# Sequence changes in a nanobody designed against a TRAM domain

The target was the TRAM domain of tRNA-2-methylthio-N(6)-dimethylallyladenosine synthase from Cupriavidus taiwanensis.

Target sequence: QGMVGTVQRILVEGPARKDPTELHGRTENNRVVNFALPGVPQAGRDRLVGQLVDVSITQAFPHSLRGEIVV

Starting nanobody, numbered sequentially along the chain: QWQLVESGGGLVQAGGSLRLSCTASGFTVSSYNNAWYRQTAGNEREWVAFIFAIDLLIYAKSVKGRFTISRDNAKNTVYLQMNSLKPEDTAVYYCATEESNLELDTSYEYWGQGTPVTVSS

Co-folded model of the target and the binder:
């Protein structure tokens, strides 16, 4: 399934495993998405846990996706 | 000197609407994260709505769908549009601006003096 180039709504779950300054969440079909939040410190990142955000998917990997937040 | 001044509070009947304004001086609101908090007597302040410098908006569960945060960069002002007000929304509302240090992953908040809102049944 070609998810690159699509916008996915994700439920934010917490810091990304590989980089704690990034966040991860999951799509409706349970795919992991990692994304950065330039200019947002830890307090702001913490407030996003449990929120739905839109992410434009830029890369796909065997076990995860990467994207850019859509505001 | 950084200042935030809230206005627009008052008495309103349940089901009504108010728009709160927070006008900043000494800095540009769009360069920072901005928030509204509220506080009832005997309780700690709770966040209500947050607008990130990147224009991402988030809301507390109790107000989502009823309140809208926005800003007008030409007026250097952050707004909270409050619709479908309930007696539980009675509180003093505070505007806050978050100054971030990304190298230290820390932030500092500047606060207004508050504007009271009373929602009667």
């Amino acid at each position: 399934q070609g998810m690159v180039g699509t916008v996915q709504r994700i439920l934010v779950e917490g810091p990304a495993r590989k980089d704690p300054t990034e966040l991860h969440g999951r799509t409706e079909n349970n795919r992991v998405v990692n994304f950065a939040l330039p200019g947002v410190p830890q307090a702001g990142r913490d407030r996003l846990v449990g929120q739905l955000v839109d992410v434009s998917i830029t890369q796909a990997f065997p076990h995860s996706l990467r994207g850019e937040i859509v505001v | 000197q950084w200042q935030l001044v809230e206005s627009g509070g008052g008495l309103v009947q349940a089901g009504g609407s108010l728009r709160l304004s927070c006008t900043a001086s000494g800095f540009t609101v769009s360069s920072y994260n901005n928030a509204w908090y509220r506080q009832t007597a005997g309780n700690e302040r709770e966040w209500v709505a947050f607008i990130f410098a990147i224009d991402l908006l988030i809301y507390a569960k109790s107000v989502k769908g009823r309140f809208t945060i926005s800003r007008d960069n030409a007026k250097n002002t952050v707004y909270l549009q409050m619709n479908s007000l309930k007696p539980e929304d009675t509180a003093v509302y505070y505007c806050a601006t978050e100054e971030s240090n990304l190298e230290l992953d820390t932030s500092y908040e500047y606060w207004g003096q508050g504007t009271p809102v009373t929602v009667s049944s």

All structures and outcomes here came from computational predictions assessed at the binding interface, not from measurements.

(1) Consider Ile54Val + Ile58Trp, which was predicted to hurt binding greatly compared with the starting design. In the binder's CDR2 loop, Ile58 had rested against target Arg47, Leu48 and Gln51, while Ile54 had only grazed target Leu37, Pro38, Val40 and Val71. The candidate could not be placed reliably on the target. Tryptophan may have been too bulky, although its effect was not separated from the valine's. The starting design was retained.

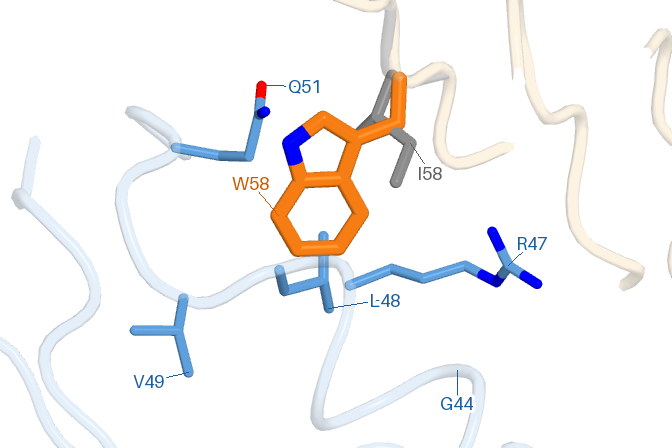
Ile58Trp laid onto the earlier design's pose, with the old side chain gray, the new one orange, and target Gly44, Arg47, Leu48, Val49 and Gln51 blue. These views use one predicted model apiece and draw its polar contacts as dashes; the description keeps to bonds found in a majority of the models.

(2) The binder was altered by Phe52Tyr + Asp55Gly, and its predicted grip tightened. In CDR2, Tyr52 kept the phenylalanine's packing against target Val40, Gly44 and Leu48 and added a hydrogen bond to the Gly44 backbone. Binder position 55 only brushed target Val71, before and after. The tyrosine hydroxyl offered a plausible explanation, but neither change was tried alone. Both were carried forward in the best design so far.

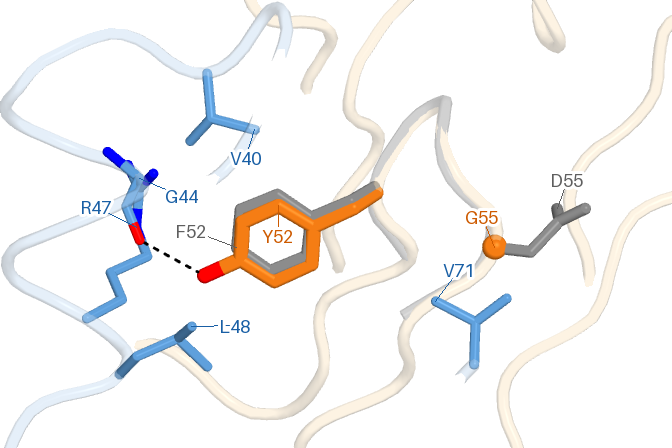
Phe52Tyr + Asp55Gly, with target Val40, Gly44, Arg47, Leu48 and Val71.

(3) If given Phe50Glu + Leu56Met, the binder was expected to bind less strongly than the best design so far. In CDR2, Phe50 had lain against target Arg47, and Leu56 against the hydrophobic target residues Leu48, Val53 and Ile69. No dependable bound arrangement emerged, and the pair was dropped. Glutamate can pair with arginine, but that possibility apparently did not make up for replacing an aromatic face and a branched side chain.

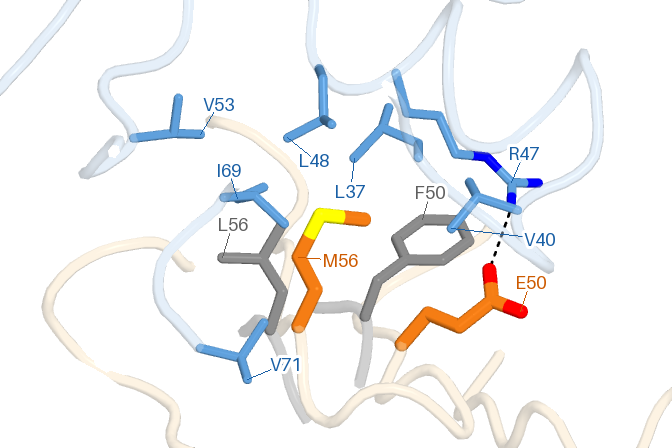
Phe50Glu + Leu56Met, with target residues including Arg47, Leu48, Val53 and Ile69.

(4) Predicted binding strength for the Asp105Phe candidate was far lower than for the best design so far. In the binder's CDR3 loop, Asp105 had formed a salt bridge with target Arg45, packed against target Gln42 and hydrogen-bonded to its backbone. A phenylalanine side chain offers neither charge nor a comparable hydrogen-bonding group, which probably explained why the candidate's position on the target became uncertain.

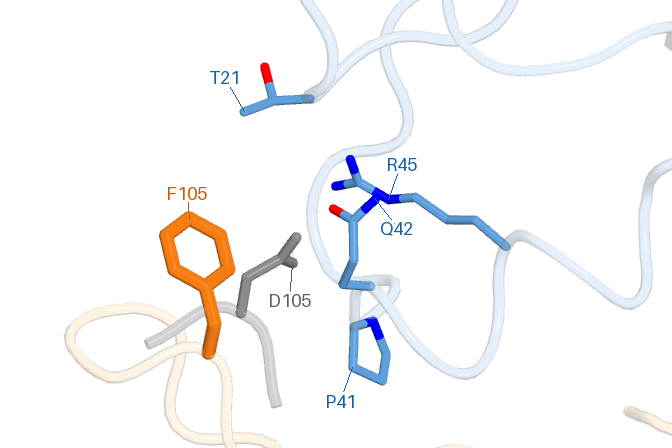
Asp105Phe, with target Thr21, Pro41, Gln42 and Arg45.

(5) When Leu102His + Thr106Ile was modeled, the complex was greatly destabilized. In CDR3, Leu102 had covered Gly39 and Pro41 of a target loop, whereas Thr106 had scarcely reached that proline. The new contacts could not be assigned with confidence. A polar histidine may have suited this surface less well than leucine, though the isoleucine could also have contributed.

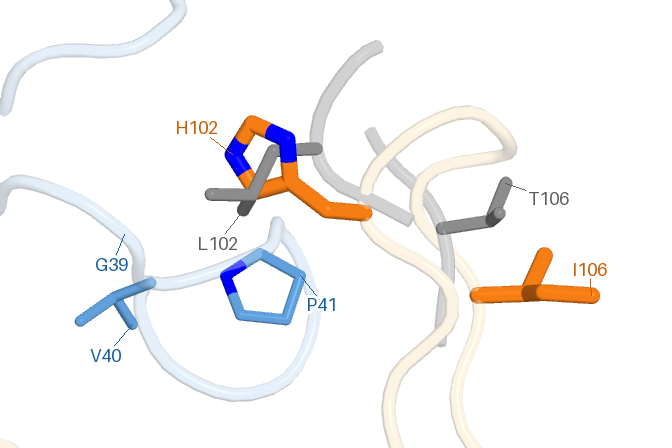
Leu102His + Thr106Ile, with target Gly39, Val40 and Pro41.

(6) Take Ile54Leu, which hurt predicted binding. In the best design so far, CDR2 residue Ile54 packed against target Val71, and leucine did the same, so the contacts did not explain the loss. The two side chains differ in where they branch, and that difference in shape may have mattered. Isoleucine stayed.

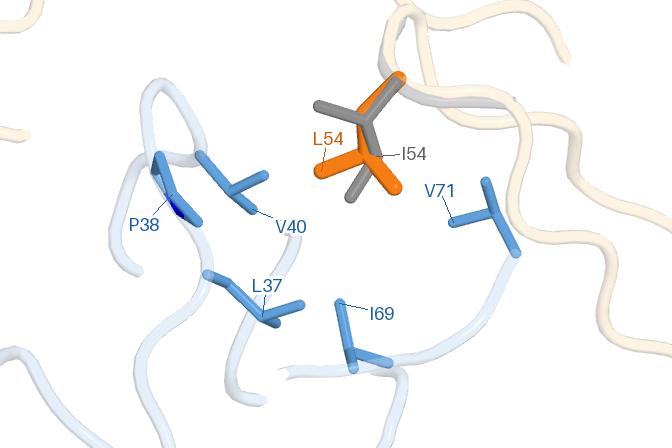
Ile54Leu, with target Leu37, Pro38, Val40, Ile69 and Val71.

(7) Altering the binder by Tyr52Val + Leu56Phe loosened its predicted grip severely. Tyr52 had contacted target Val40, Gly44 and Leu48, and Leu56 had fitted against target Leu48, Val53 and Ile69. No trustworthy pose remained. Valine lacks both the ring and the hydroxyl of tyrosine, while phenylalanine is larger and stiffer than leucine, so either change might have spoiled the fit of CDR2.

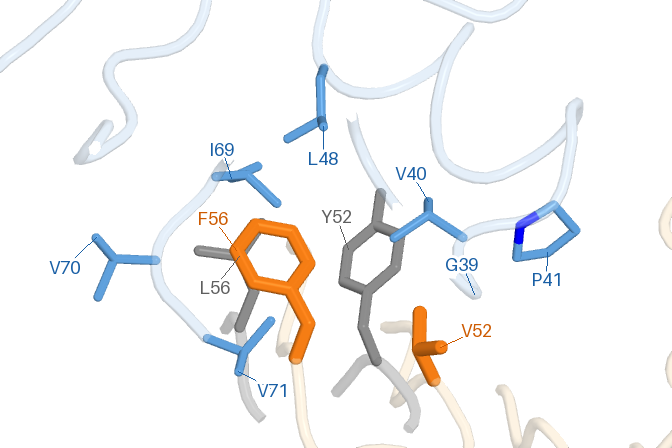
Tyr52Val + Leu56Phe, with target residues including Val40, Leu48, Ile69 and Val71.

(8) With Tyr52Asn + Glu109Trp, the binder was expected to bind far less strongly. The changes replaced the ring lying against target Val40, Gly44 and Leu48, along with a CDR3 glutamate that had formed a salt bridge with target Arg47. Asparagine can form hydrogen bonds, but was probably too short to stand in for tyrosine. With no reliable placement of the candidate, the loss could not be traced to either position.

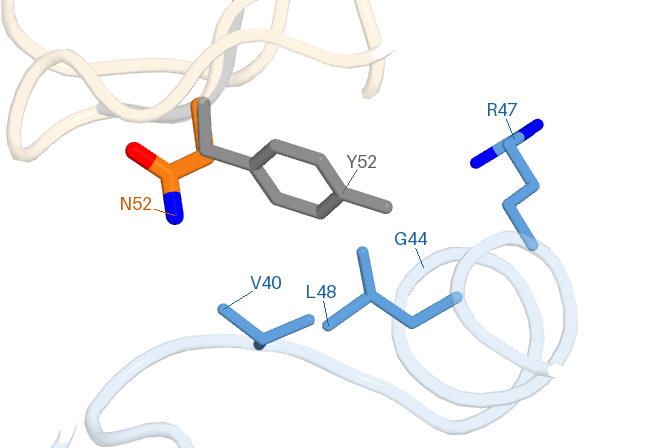
Tyr52Asn laid onto the earlier design's pose, with target Val40, Gly44, Arg47 and Leu48.

(9) Computed binding strength for Leu102Pro + Thr106Glu fell far below that of the best design so far. Leu102 had sat on target Gly39 and Pro41, with Thr106 at the edge of that contact, and the candidate's bound position was left unresolved. Proline could have shortened the side chain's reach or bent CDR3, and glutamate may have brought a charge too near a nonpolar surface.

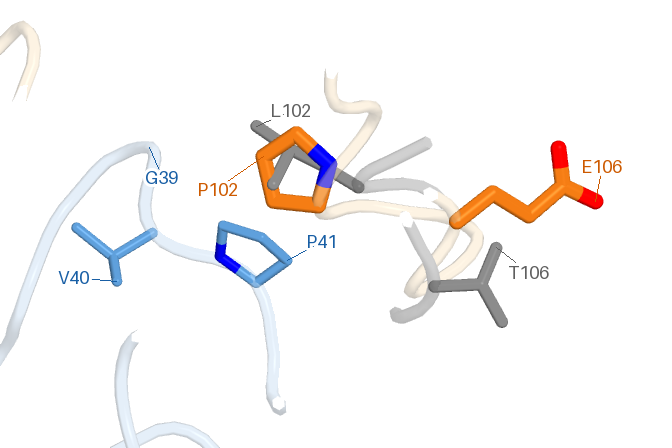
Leu102Pro + Thr106Glu, with target Gly39, Val40 and Pro41.

(10) When Asp105Thr was modeled, the complex was strongly destabilized, and no convincing pose was found. Threonine is small and polar, yet it could not replace the aspartate that had engaged target Arg45 and the Gln42 backbone. Together with candidate 4, this suggested that the position needed the carboxylate's charge or geometry, and that polarity alone was insufficient.

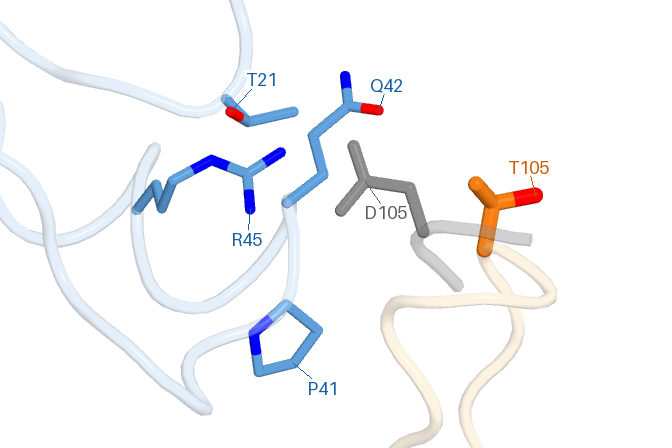
Asp105Thr, with target Thr21, Pro41, Gln42 and Arg45.

(11) Consider Tyr52Phe + Glu103Gly, which was predicted to hurt binding badly. Tyr52 had hydrogen-bonded to the backbone of target Gly44, whereas Glu103 in CDR3 had made no lasting target contact. The candidate could not be positioned with confidence. Because the starting design had formed a modeled interface with Phe52, the missing hydroxyl seemed an incomplete explanation, and glycine may also have made CDR3 too flexible.

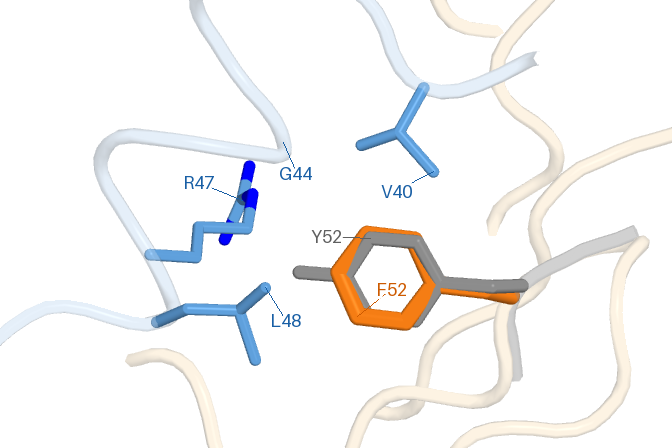
Tyr52Phe, with target Val40, Gly44, Arg47 and Leu48.

(12) The binder was altered by Ser100Pro, which tightened its predicted grip. Both serine and proline at this CDR3 position packed against target Pro41, so no new partner accounted for the gain. Proline's nonpolar ring may have matched the target's proline better, or its restricted backbone may have steadied the loop. The change was carried forward, making this the best design so far.

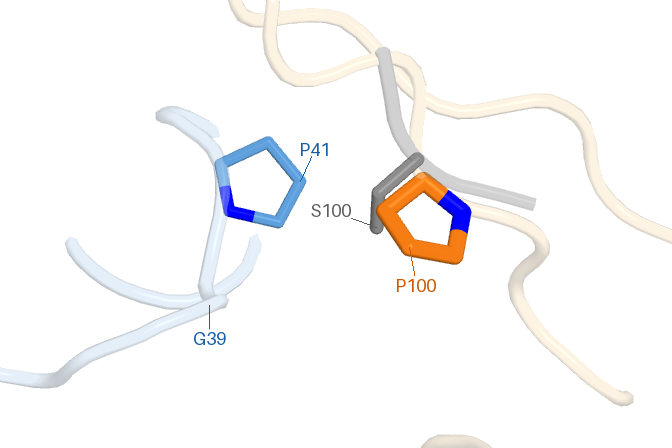
Ser100Pro, with target Gly39 and Pro41.

(13) If given Tyr52Phe + Leu102Gly, that design was expected to bind much less strongly. The pair removed the hydroxyl suited to bonding with target Gly44 and the entire side chain that had covered target Gly39 and Pro41. The prediction settled on no reliable complex. Weakening CDR2 and CDR3 contacts together was a likely cause, with each change's share unknown.

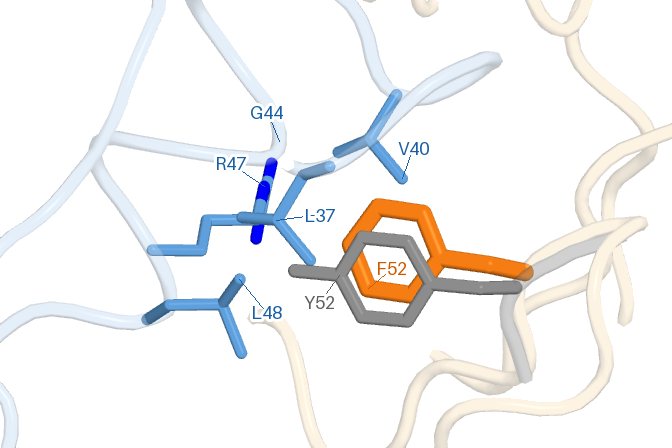
Tyr52Phe, with target Leu37, Val40, Gly44, Arg47 and Leu48.

(14) Predicted binding strength for Pro100Thr + Tyr108Thr was lower than for the best design so far. Thr100 still lay against target Pro41, and CDR3 position 108 made no consistent target contact with either side chain. The contacts therefore left the decline unexplained. Loss of proline's rigidity, or of support from tyrosine within the binder, might have been responsible.

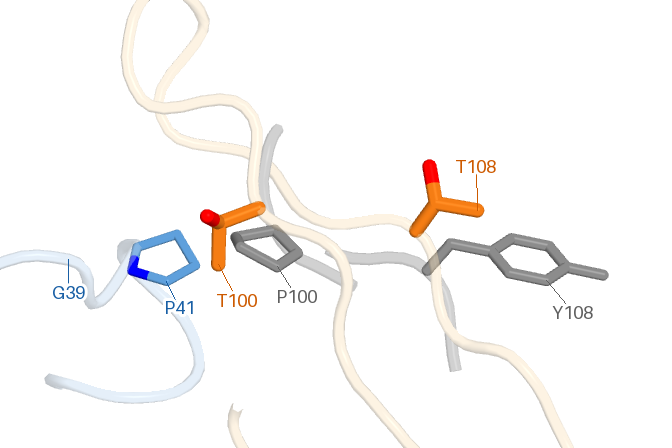
Pro100Thr + Tyr108Thr, with target Gly39 and Pro41.

(15) When Pro100Ser + Thr106Glu was modeled, the complex was greatly destabilized. Ser100 still packed against target Pro41 and Glu106 skimmed it as threonine had, but binder Asp105 lost its own packing on that proline. This hinted at a shift in CDR3. The drop exceeded the gain from Ser100Pro in candidate 12, suggesting that the glutamate carried a cost of its own.

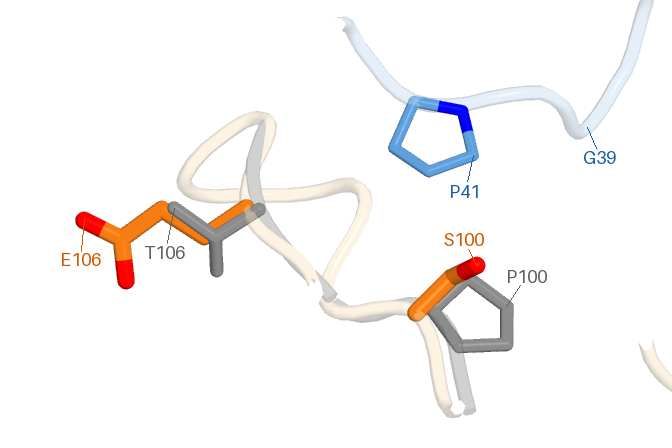
Pro100Ser + Thr106Glu, with target Gly39 and Pro41.

(16) Take Leu102Phe, which hurt predicted binding severely. Leucine had spanned target Gly39 and Pro41, whereas phenylalanine kept only Gly39, and binder Asp105 also lost its packing against Pro41. Hydrophobicity alone was apparently not enough here. The broad, flat ring probably fitted the target loop poorly and disturbed the neighboring part of CDR3, so leucine remained the favored residue.

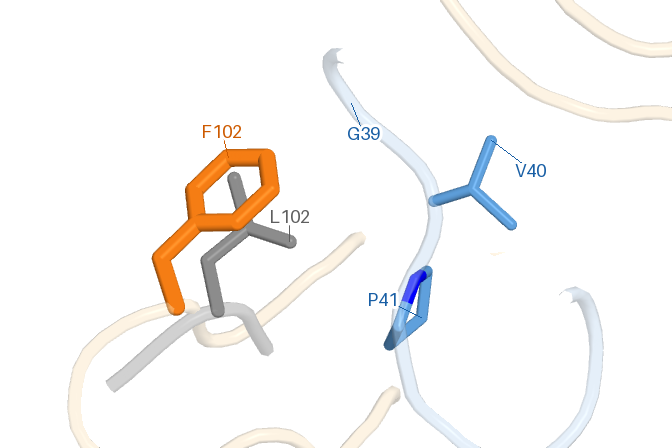
Leu102Phe, with target Gly39, Val40 and Pro41.

(17) Altering the binder by Ser107Met left its predicted grip about as it was. In CDR3, serine had only brushed target Pro41 and Ala43, and the longer methionine packed against both. Meanwhile, binder framework residue Tyr37 lost its hydrogen bond to target Arg47. The gain and loss may have offset each other, and the change was not carried forward.

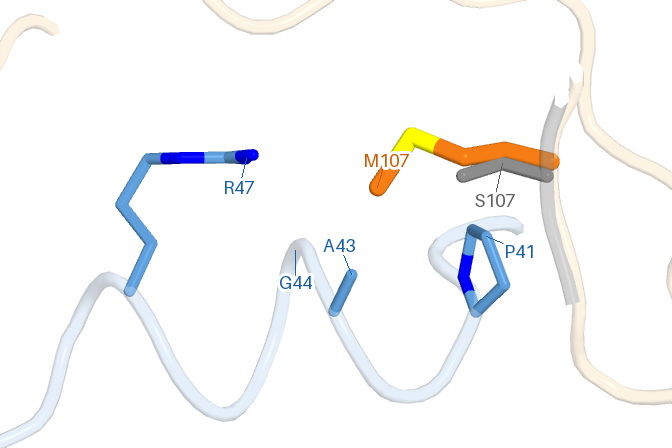
Ser107Met, with target Pro41, Ala43, Gly44 and Arg47.

(18) With Glu109Phe, the binder was expected to bind more strongly. The glutamate's salt bridge to target Arg47 gave way to a glancing contact from phenylalanine, and binder Tyr37 lost its hydrogen bond to the same arginine. These losses did not explain the improvement. One possibility was that the flexible arginine settled more favorably among its other partners on the binder. This candidate became the best design so far.

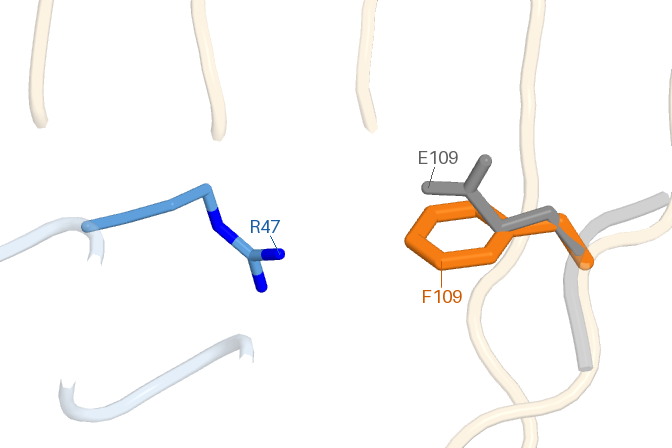
Glu109Phe, with target Arg47.

(19) Computed binding strength for Pro100Ser was lower than for the best design so far. Packing against target Pro41 persisted with serine. This single reversal agreed with candidate 12, supporting the inference that proline helped through its shape or its restraint of the loop. Pro100 was kept.

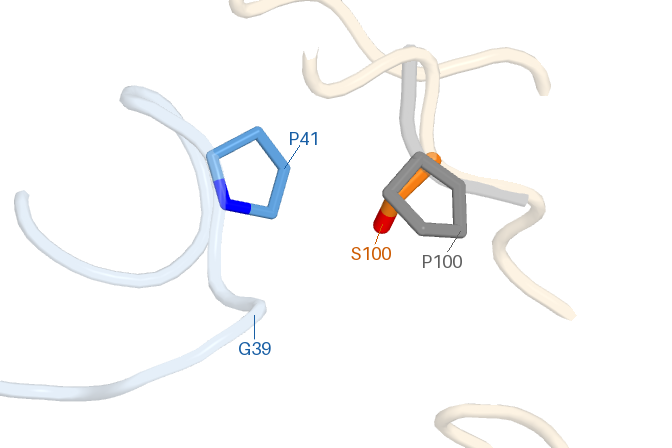
Pro100Ser, with target Gly39 and Pro41.

The best design overall was candidate 18, which carried Phe52Tyr + Asp55Gly + Ser100Pro + Glu109Phe. Its predicted binding was far better than that of the starting design, and its interface was modeled with confidence.

Final sequence: QWQLVESGGGLVQAGGSLRLSCTASGFTVSSYNNAWYRQTAGNEREWVAFIYAIGLLIYAKSVKGRFTISRDNAKNTVYLQMNSLKPEDTAVYYCATEEPNLELDTSYFYWGQGTPVTVSS

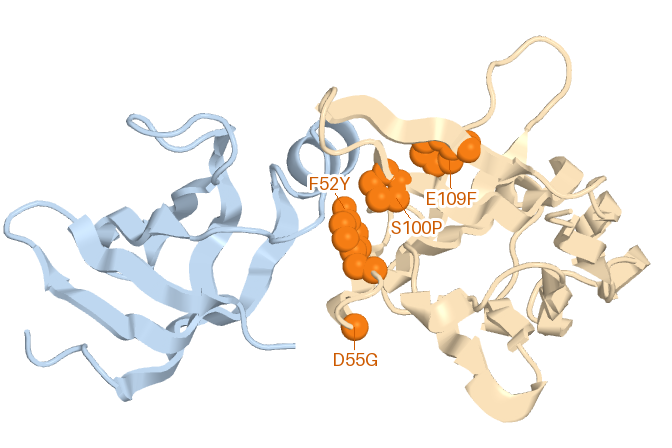
The whole final complex, with the target pale blue, the binder pale orange and the side chains that differ from the start as orange spheres.

Taken together, the predictions favored an aromatic and aliphatic CDR2 surface. Binder Tyr52 lay against target Val40 and Gly44 and hydrogen-bonded to the Gly44 backbone, a role suited to a ring bearing a hydroxyl. Branched hydrophobic side chains covered the adjoining surface: Ile54 on target Val71, Leu56 on target Leu48, Val53 and Ile69, and Ile58 on target Arg47, Leu48 and Gln51. Target Arg47 also met the rings of binder Phe50 and framework Trp47, and formed a salt bridge with binder Glu98.

In CDR3, the predictions favored proline at 100 and leucine at 102 against target Pro41, with the leucine also reaching target Gly39. Aspartate at 105 was favored beside target Arg45 and the Gln42 backbone. At binder position 109, phenylalanine was preferred to glutamate despite the lost salt bridge, while extra packing from position 107 brought no net benefit.

The clearest things to avoid, by these predictions, were an uncharged replacement for Asp105, phenylalanine at 102, serine at 100 and leucine at 54. Small side chains at 52, glutamate at 50 or 106, methionine or phenylalanine at 56, tryptophan at 58, glycine at 103 and the other replacements for Leu102 also fared poorly, but only in paired changes, so the case against each was less certain.